# A helical minibinder against a YkoF-domain protein

A binder at this site must cover a chemically mixed surface, where tyrosine, valine and small polar side chains on β-strands lie between loops bearing both charged and hydrophobic groups. Burying the hydrophobic groups also risks depriving their polar neighbours of water. The target is a bacterial protein annotated as containing a putative thiamin/hydroxymethyl pyrimidine-binding YkoF domain.

Target sequence: MSIITAQVSLYPLRQESIGPTIREAVRVFRRRGLNTRVGEMSTLVWGEEQAIFGALQEAFHQAAERGDTVMTVVLSNACPAPGHGSDPAPPGATK

Starting binder: GYAAKRRELESLRRRSERLIERLNQVPPGDDAALIEVIAAKARLEQDFEAFEAELKRDADAESAKILEELLALARQYHHRFYRRVLEPSQ

This is the structural model for those sequences.
Amino acid sequence: MSIITAQVSLYPLRQESIGPTIREAVRVFRRRGLNTRVGEMSTLVWGEEQAIFGALQEAFHQAAERGDTVMTVVLSNACPAPGHGSDPAPPGATK
Amino acid sequence: GYAAKRRELESLRRRSERLIERLNQVPPGDDAALIEVIAAKARLEQDFEAFEAELKRDADAESAKILEELLALARQYHHRFYRRVLEPSQ
Repeated sequence: MSIITAQVSLYPLRQESIGPTIREAVRVFRRRGLNTRVGEMSTLVWGEEQAIFGALQEAFHQAAERGDTVMTVVLSNACPAPGHGSDPAPPGATK
Repeated sequence: GYAAKRRELESLRRRSERLIERLNQVPPGDDAALIEVIAAKARLEQDFEAFEAELKRDADAESAKILEELLALARQYHHRFYRRVLEPSQ
């Protein structure tokens, strides 16, 4: 069982703001026990593979319920787990 | 070195501006064209993250200064990009 990493961005289309969509996605990731770093342009998530895919499915579903949305995901099992050589990500700028 | 890092920052700046130009040319309601620009942005995001990680690892005053500039660029670009995708369709 390996740690996998997902770089995730969400683009709710034609909505009042992106904040609620992004915050809900981060809550899904963290509630499912995944490590999450919110960056300036994307969110990095890492953890057990089945948890990652389940979280991506739930996050997309919740975003899609609010309206048209695009999610981009880059998945890899080749990267070291983030955070070992740096501070945990502070709360990032609101997306 | 420092000069190489300055060149990378300027490269990311120019790529960000070109992507914004592409975004601004997407006709209202053309979601297929919008998605193509969003896909191109995903690659730029990876390059931003990789450069940020490099600058954090190098832990010197010059890298820290470039890191601050990179983060400011990312915030400005993020704001400009998302404002466009959030606009109501005409």

The 90-residue binder meets the target through helices 2 and 3. All structures and binding effects described here are computed predictions, not measurements. Each variant is built on the running best and compared with it. Mutations always refer to the binder.

## The strand face and its flanks

With Glu45→Leu, the modelled interaction gets weaker. The glutamate on helix 2 hydrogen-bonds to target Ser9 and Tyr11 while resting against Met41 and Ser42. Leucine touches Gln7 and Met41 but offers the hydroxyl groups no partner, which probably explains the loss.

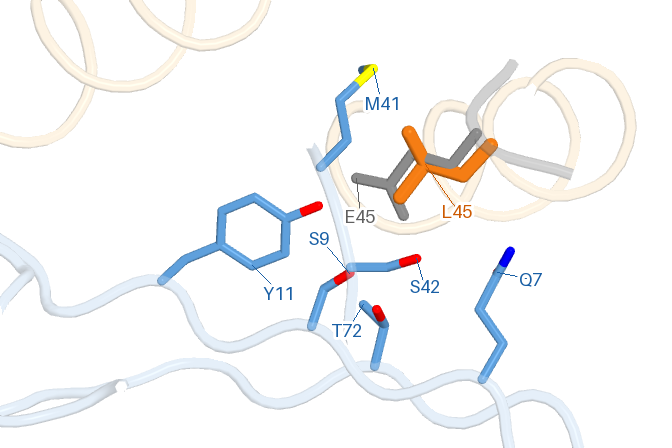
Glu45→Leu near Ser9, Tyr11 and Met41, with the old side chain gray, the new one orange and target residues blue. These views use one predicted model apiece and draw its polar contacts as dashes; the discussion ignores those that don't recur across predictions.

Ile38→Glu/Ala74→Leu has a strongly negative predicted effect. Originally Ile38 covers target Tyr11 and Val70, and Ala74 on helix 3 sits against Glu40 and Met41; the variant cannot be placed reliably. A buried charge or a crowded alanine site could each be responsible.

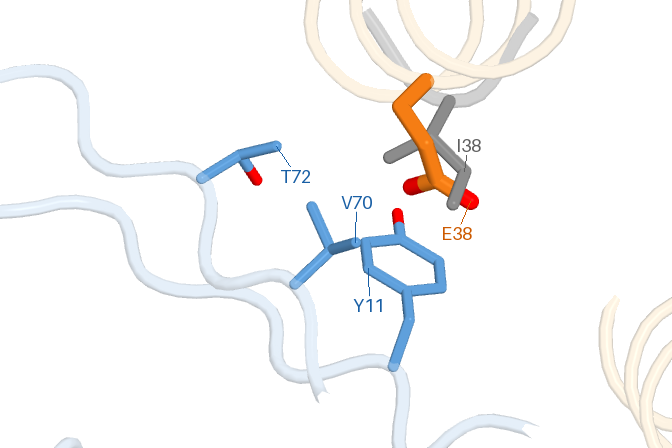
Ile38→Glu near target Tyr11, Val70 and Thr72, with the variant overlaid on the earlier pose.

Tyr82→Lys leaves the modelled interaction about the same. On helix 3, the tyrosine hydrogen-bonds to the backbone of target Leu10 and contacts Leu10, Tyr11 and Ile18. Lysine only grazes Leu10 and Tyr11, so the ring and its hydroxyl appear to bring little net benefit.

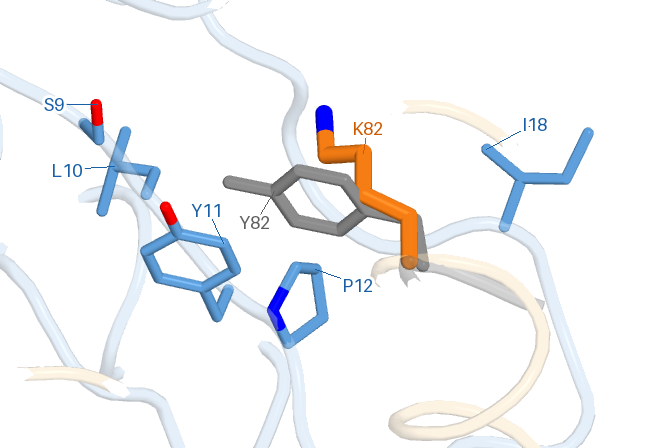
Tyr82→Lys beside target Leu10, Tyr11 and Ile18.

For Tyr82→Met, the predicted effect is positive. Methionine gives up the hydrogen bond but stays against target Tyr11 and Ile18, and binder Val85 gains contact with Tyr11 and Leu13. A flexible, nonpolar chain may let the helix settle more closely. This variant becomes the running best.

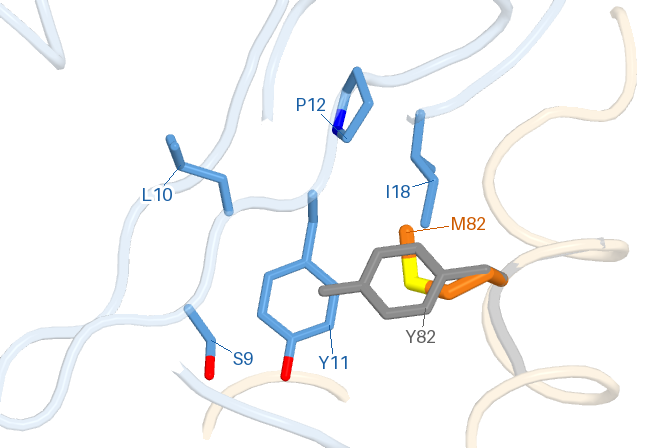
Tyr82→Met beside target Leu10, Tyr11 and Ile18.

## Helix 3 against the target loops

Ala74→Gly weakens the modelled interaction. Without the methyl group, contact with target Glu40 and Met41 nearly vanishes, and binder Val85 leaves Tyr11. Glycine also tends to destabilize helices, which may add to the cost.

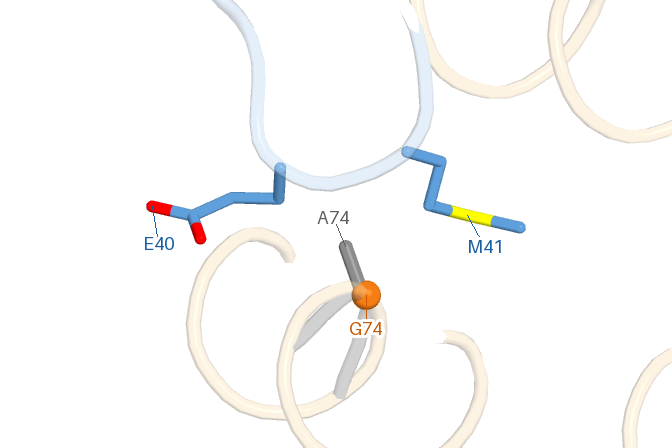
Ala74→Gly near target Glu40 and Met41, with the old binder overlaid on the new pose.

The predicted effect of Leu86→Gln is roughly neutral. At the end of helix 3, leucine lies against target Pro12, Gln15, Ser17 and Ile18. Glutamine retains contact with Gln15 and Ile18 and hydrogen-bonds to the backbone of Gln15 and Glu16, apparently offsetting the lost hydrophobic contact. Leucine stays in the running best.

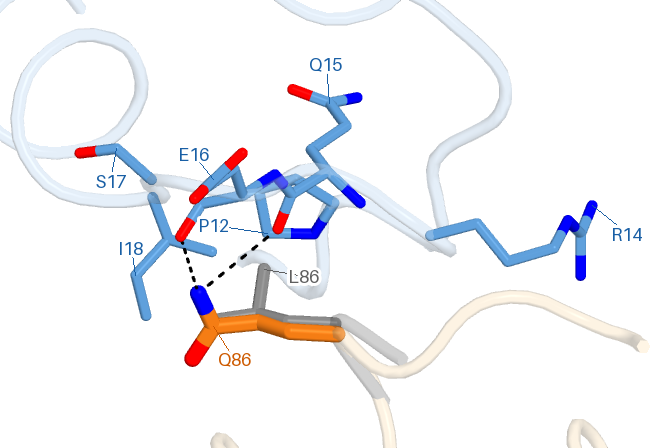
Leu86→Gln beside target Pro12, Gln15, Glu16 and Ile18.

Under Met82→Leu/Leu86→Trp, the modelled interaction becomes weaker. Leu82 keeps target Tyr11 but loses Ile18. Trp86 contacts Pro12 and Ile18, bonding to the backbone of Pro12 instead of Gln15. Binder Val85 loses its contact with Leu13 and its backbone bond to Arg14, suggesting that the pair disturbs the fit along this loop.

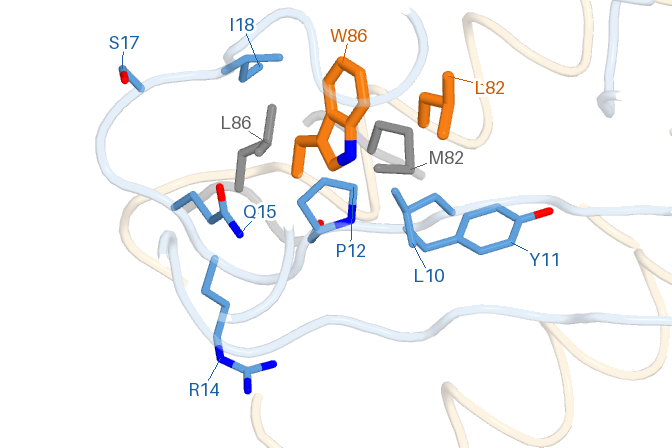
Met82→Leu/Leu86→Trp near target Tyr11, Pro12, Gln15 and Ile18.

## Helix 2 along the strands

Ile35→Tyr/Ala42→Gln gives a negative predicted effect. Tyrosine meets target Val70 as isoleucine did, while glutamine keeps alanine's contact with Thr72 and adds Val74. These contacts do not explain the result, although either larger side chain might be awkward to accommodate.

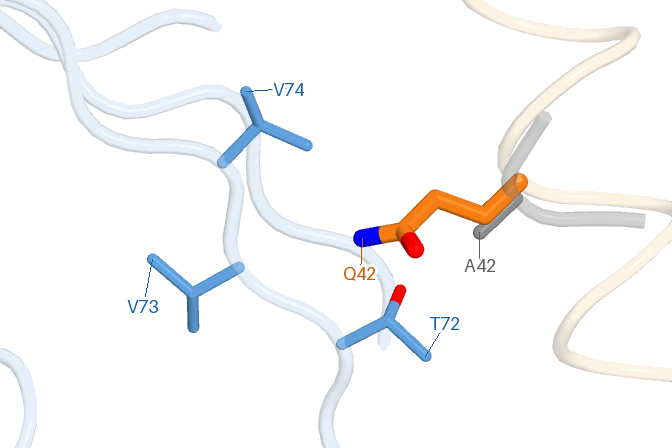
Ala42→Gln beside target Thr72, Val73 and Val74.

The modelled interaction gets weaker with Asp31→Gln/Lys41→Ala. Gln31 forfeits the salt bridge to target Arg14, though it also removes a negative charge near Asp68. Ala41 scarcely reaches Tyr11, which lysine both lay against and hydrogen-bonded. Either loss could matter, as could binder Ile35 leaving Val70.

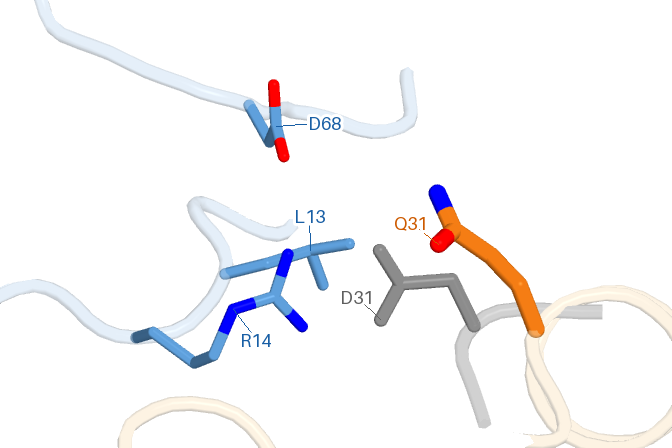
Asp31→Gln near target Leu13, Arg14 and Asp68.

Ile38→His makes the modelled interaction much weaker. Isoleucine's contacts with target Tyr11 and Val70 give way to a complex with no dependable pose. This lone mutation, consistent with the earlier glutamate variant, suggests that the patch needs a nonpolar side chain of suitable shape.

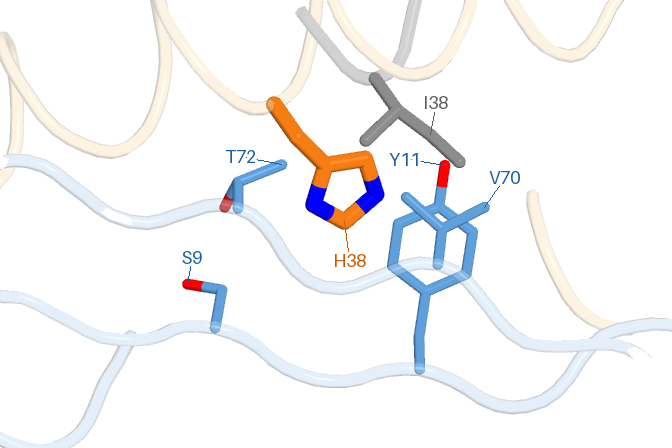
Ile38→His near target Tyr11, Val70 and Thr72.

## Charged and polar groups across the interface

Glu52→Lys strengthens the modelled interaction. The glutamate on helix 2 has no persistent target contact, whereas lysine forms a salt bridge with target Glu40, replacing the one from binder Arg75. Binder Leu71 also meets Glu40, and Gln46 meets Gln7. Reversing a charge near this acidic residue plausibly helps, even though binder Glu49 now lies close to it. Lys52 joins Met82 in the running best.

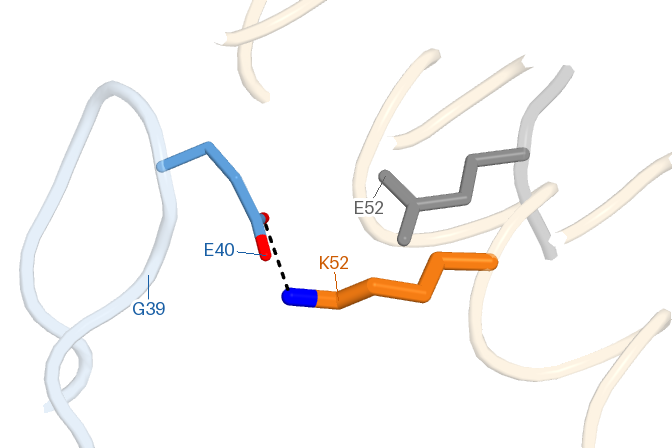
Glu52→Lys near target Gly39 and Glu40.

For Glu49→Tyr/Leu86→Met, the predicted effect is negative. Tyr49 removes the like charge near target Glu40, hydrogen-bonds to the backbone of Met41 and Ser42, and touches Pro90. Met86 keeps most of leucine's contacts but loses Pro12. Binder Gln46 and Val85 part from Gln7 and Tyr11, respectively, so the local gains may come at the expense of overall fit.

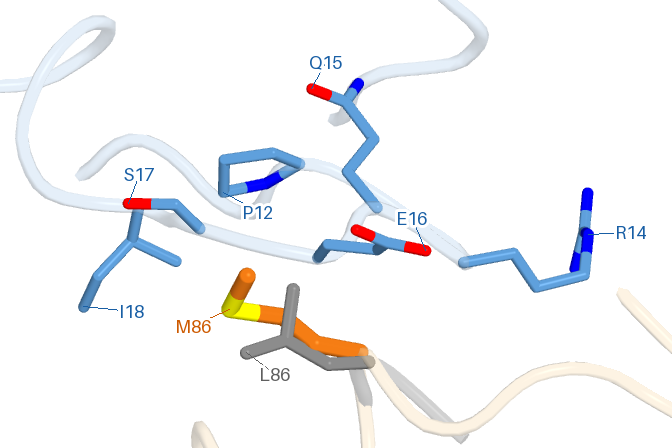
Leu86→Met beside target Pro12, Gln15, Ser17 and Ile18.

With Asp31→Phe/Arg57→Tyr, the modelled interaction weakens sharply. Phe31 trades the salt bridge to target Arg14 for contact with Leu13. Arg57 had no lasting partner, and tyrosine merely brushes Lys95. Binder Ile35 loses Val70, as it did with Gln31, and Gln46 loses Gln7. Asp31 may anchor this end of helix 2, but neither variant isolates it.

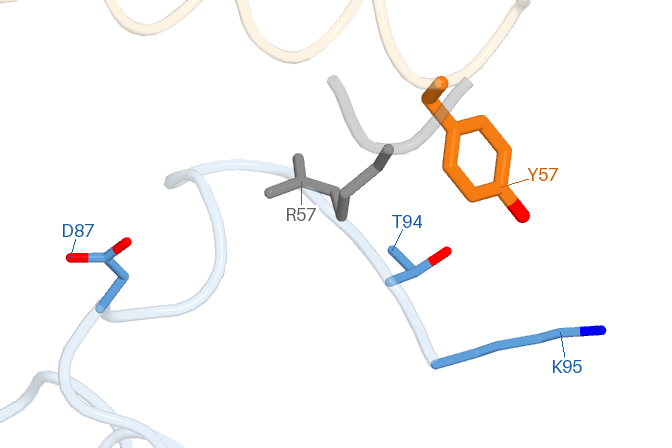
Arg57→Tyr near target Asp87, Thr94 and Lys95.

Ala42→Glu has a large negative predicted effect. Alanine lightly touches target Gln7 and Thr72, and glutamate hydrogen-bonds to them. However, binder Glu45 loses its bonds to Ser9 and Tyr11, and Gln46 leaves Gln7. A longer, charged side chain seems to disrupt a more valuable network one helical turn away.

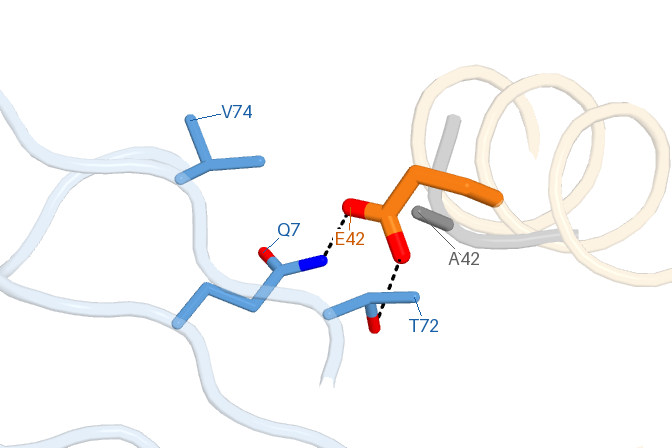
Ala42→Glu beside target Gln7, Thr72 and Val74.

The modelled interaction gets stronger with Phe48→His/Leu86→Gln. On helix 2, histidine preserves phenylalanine's contact with target Met41 and adds a hydrogen bond to Glu40. Gln86 again bonds to the backbone of Gln15 and Glu16 and touches Ile18. Its earlier neutral result points toward His48 as the source of the gain, but that test used a different background. Both mutations enter the running best.

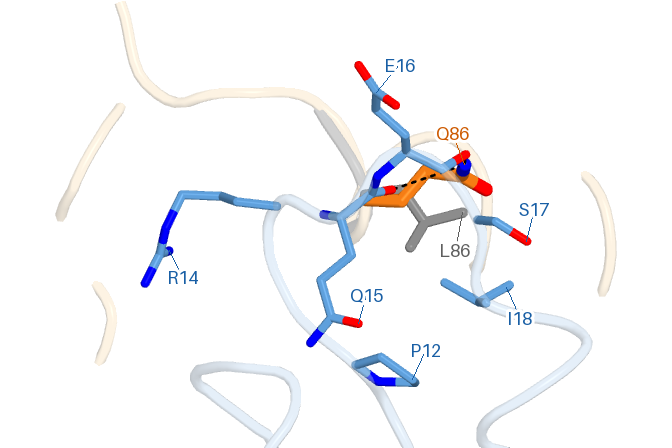
Leu86→Gln beside target Gln15, Glu16 and Ile18.

## The rim and the surroundings of Tyr11

Ala53→Gln makes little difference to the modelled interaction. Neither side chain at this helix 2 position holds a stable contact with the target. A backbone hydrogen bond appears between binder Glu45 and target Gln7 without evident benefit, and alanine is retained.

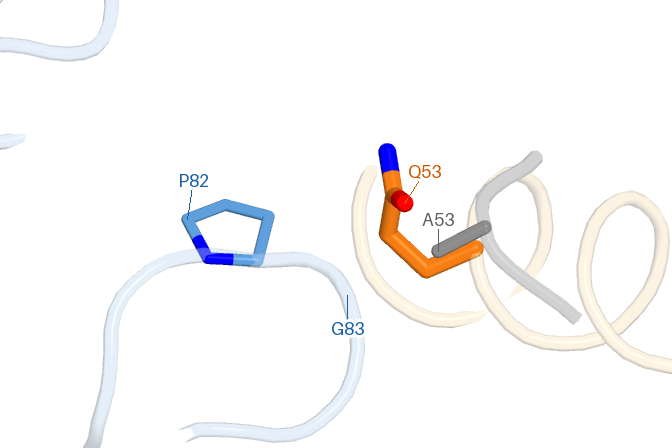
Ala53→Gln with target Pro82 and Gly83.

The predicted effect of Phe81→Tyr/Glu87→Gln is negative. Either ring at position 81 rests against target Tyr11, and either side chain at loop position 87 only skims Arg14. The contacts leave this unexplained; burying a hydroxyl or removing a negative charge near the arginine might contribute.

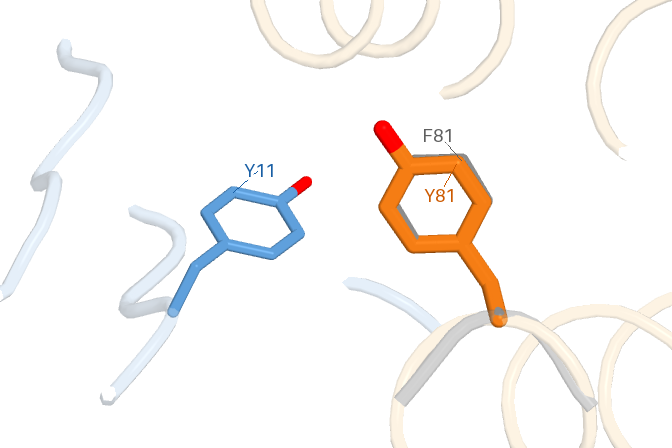
Phe81→Tyr beside target Tyr11.

Glu45→Ala/Ala74→Asn yields a weaker modelled interaction. Ala45 cannot hydrogen-bond to target Ser9 and Tyr11 and hardly reaches Met41. Asn74 maintains contact with Glu40 and Met41, but binder His48 loses its bond to Glu40. The result agrees with the leucine variant at position 45, although asparagine may share the cost.

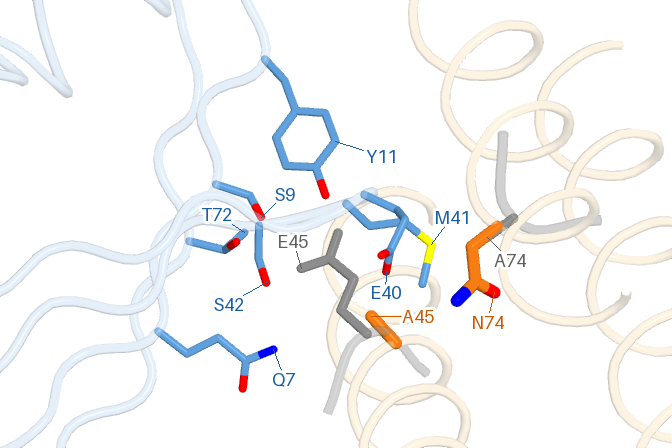
Glu45→Ala/Ala74→Asn near target Ser9, Tyr11, Glu40 and Met41.

## What the target asks of a binder

The best design overall carries Phe48→His/Glu52→Lys/Tyr82→Met/Leu86→Gln. Its modelled interaction is far stronger than that of the starting binder, and its interface is predicted with confidence.

Final binder: GYAAKRRELESLRRRSERLIERLNQVPPGDDAALIEVIAAKARLEQDHEAFKAELKRDADAESAKILEELLALARQYHHRFMRRVQEPSQ

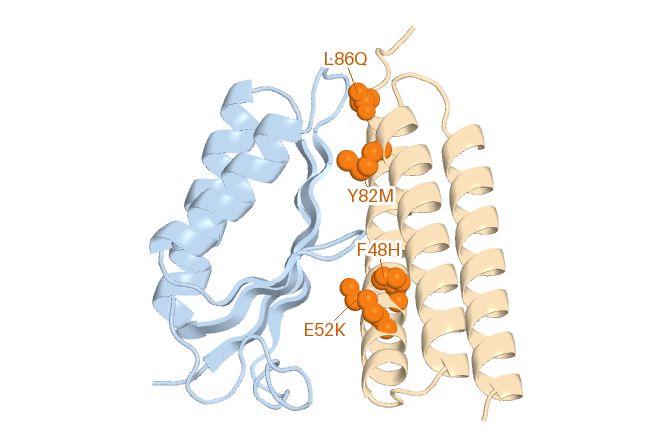
The final complex, with the target pale blue, the binder pale orange and side chains that differ from the start as orange spheres.

The predictions favor hydrophobic cover for target Tyr11, Val70 and Ile18, supplied by binder Ile38, Phe81 and a flexible Met82. Within that cover, Glu45 provides hydrogen bonds to the hydroxyls of Ser9 and Tyr11. Target Glu40 is best met by a positive charge at binder position 52, probably helped by His48, which also contacts Met41. Alanine suits positions 42 and 74, while position 86 accepts leucine or a glutamine that bonds to the loop backbone. Asp31 opposite target Arg14 and Lys41 against Tyr11 seem worth keeping, although they were changed only alongside other residues.

The predictions argue against polar residues at binder position 38, glutamate at 42, glycine at 74 and loss of the hydrogen-bonding group at 45. Added bulk or new hydrogen bonds offer little when they displace the contacts that already seat the helices.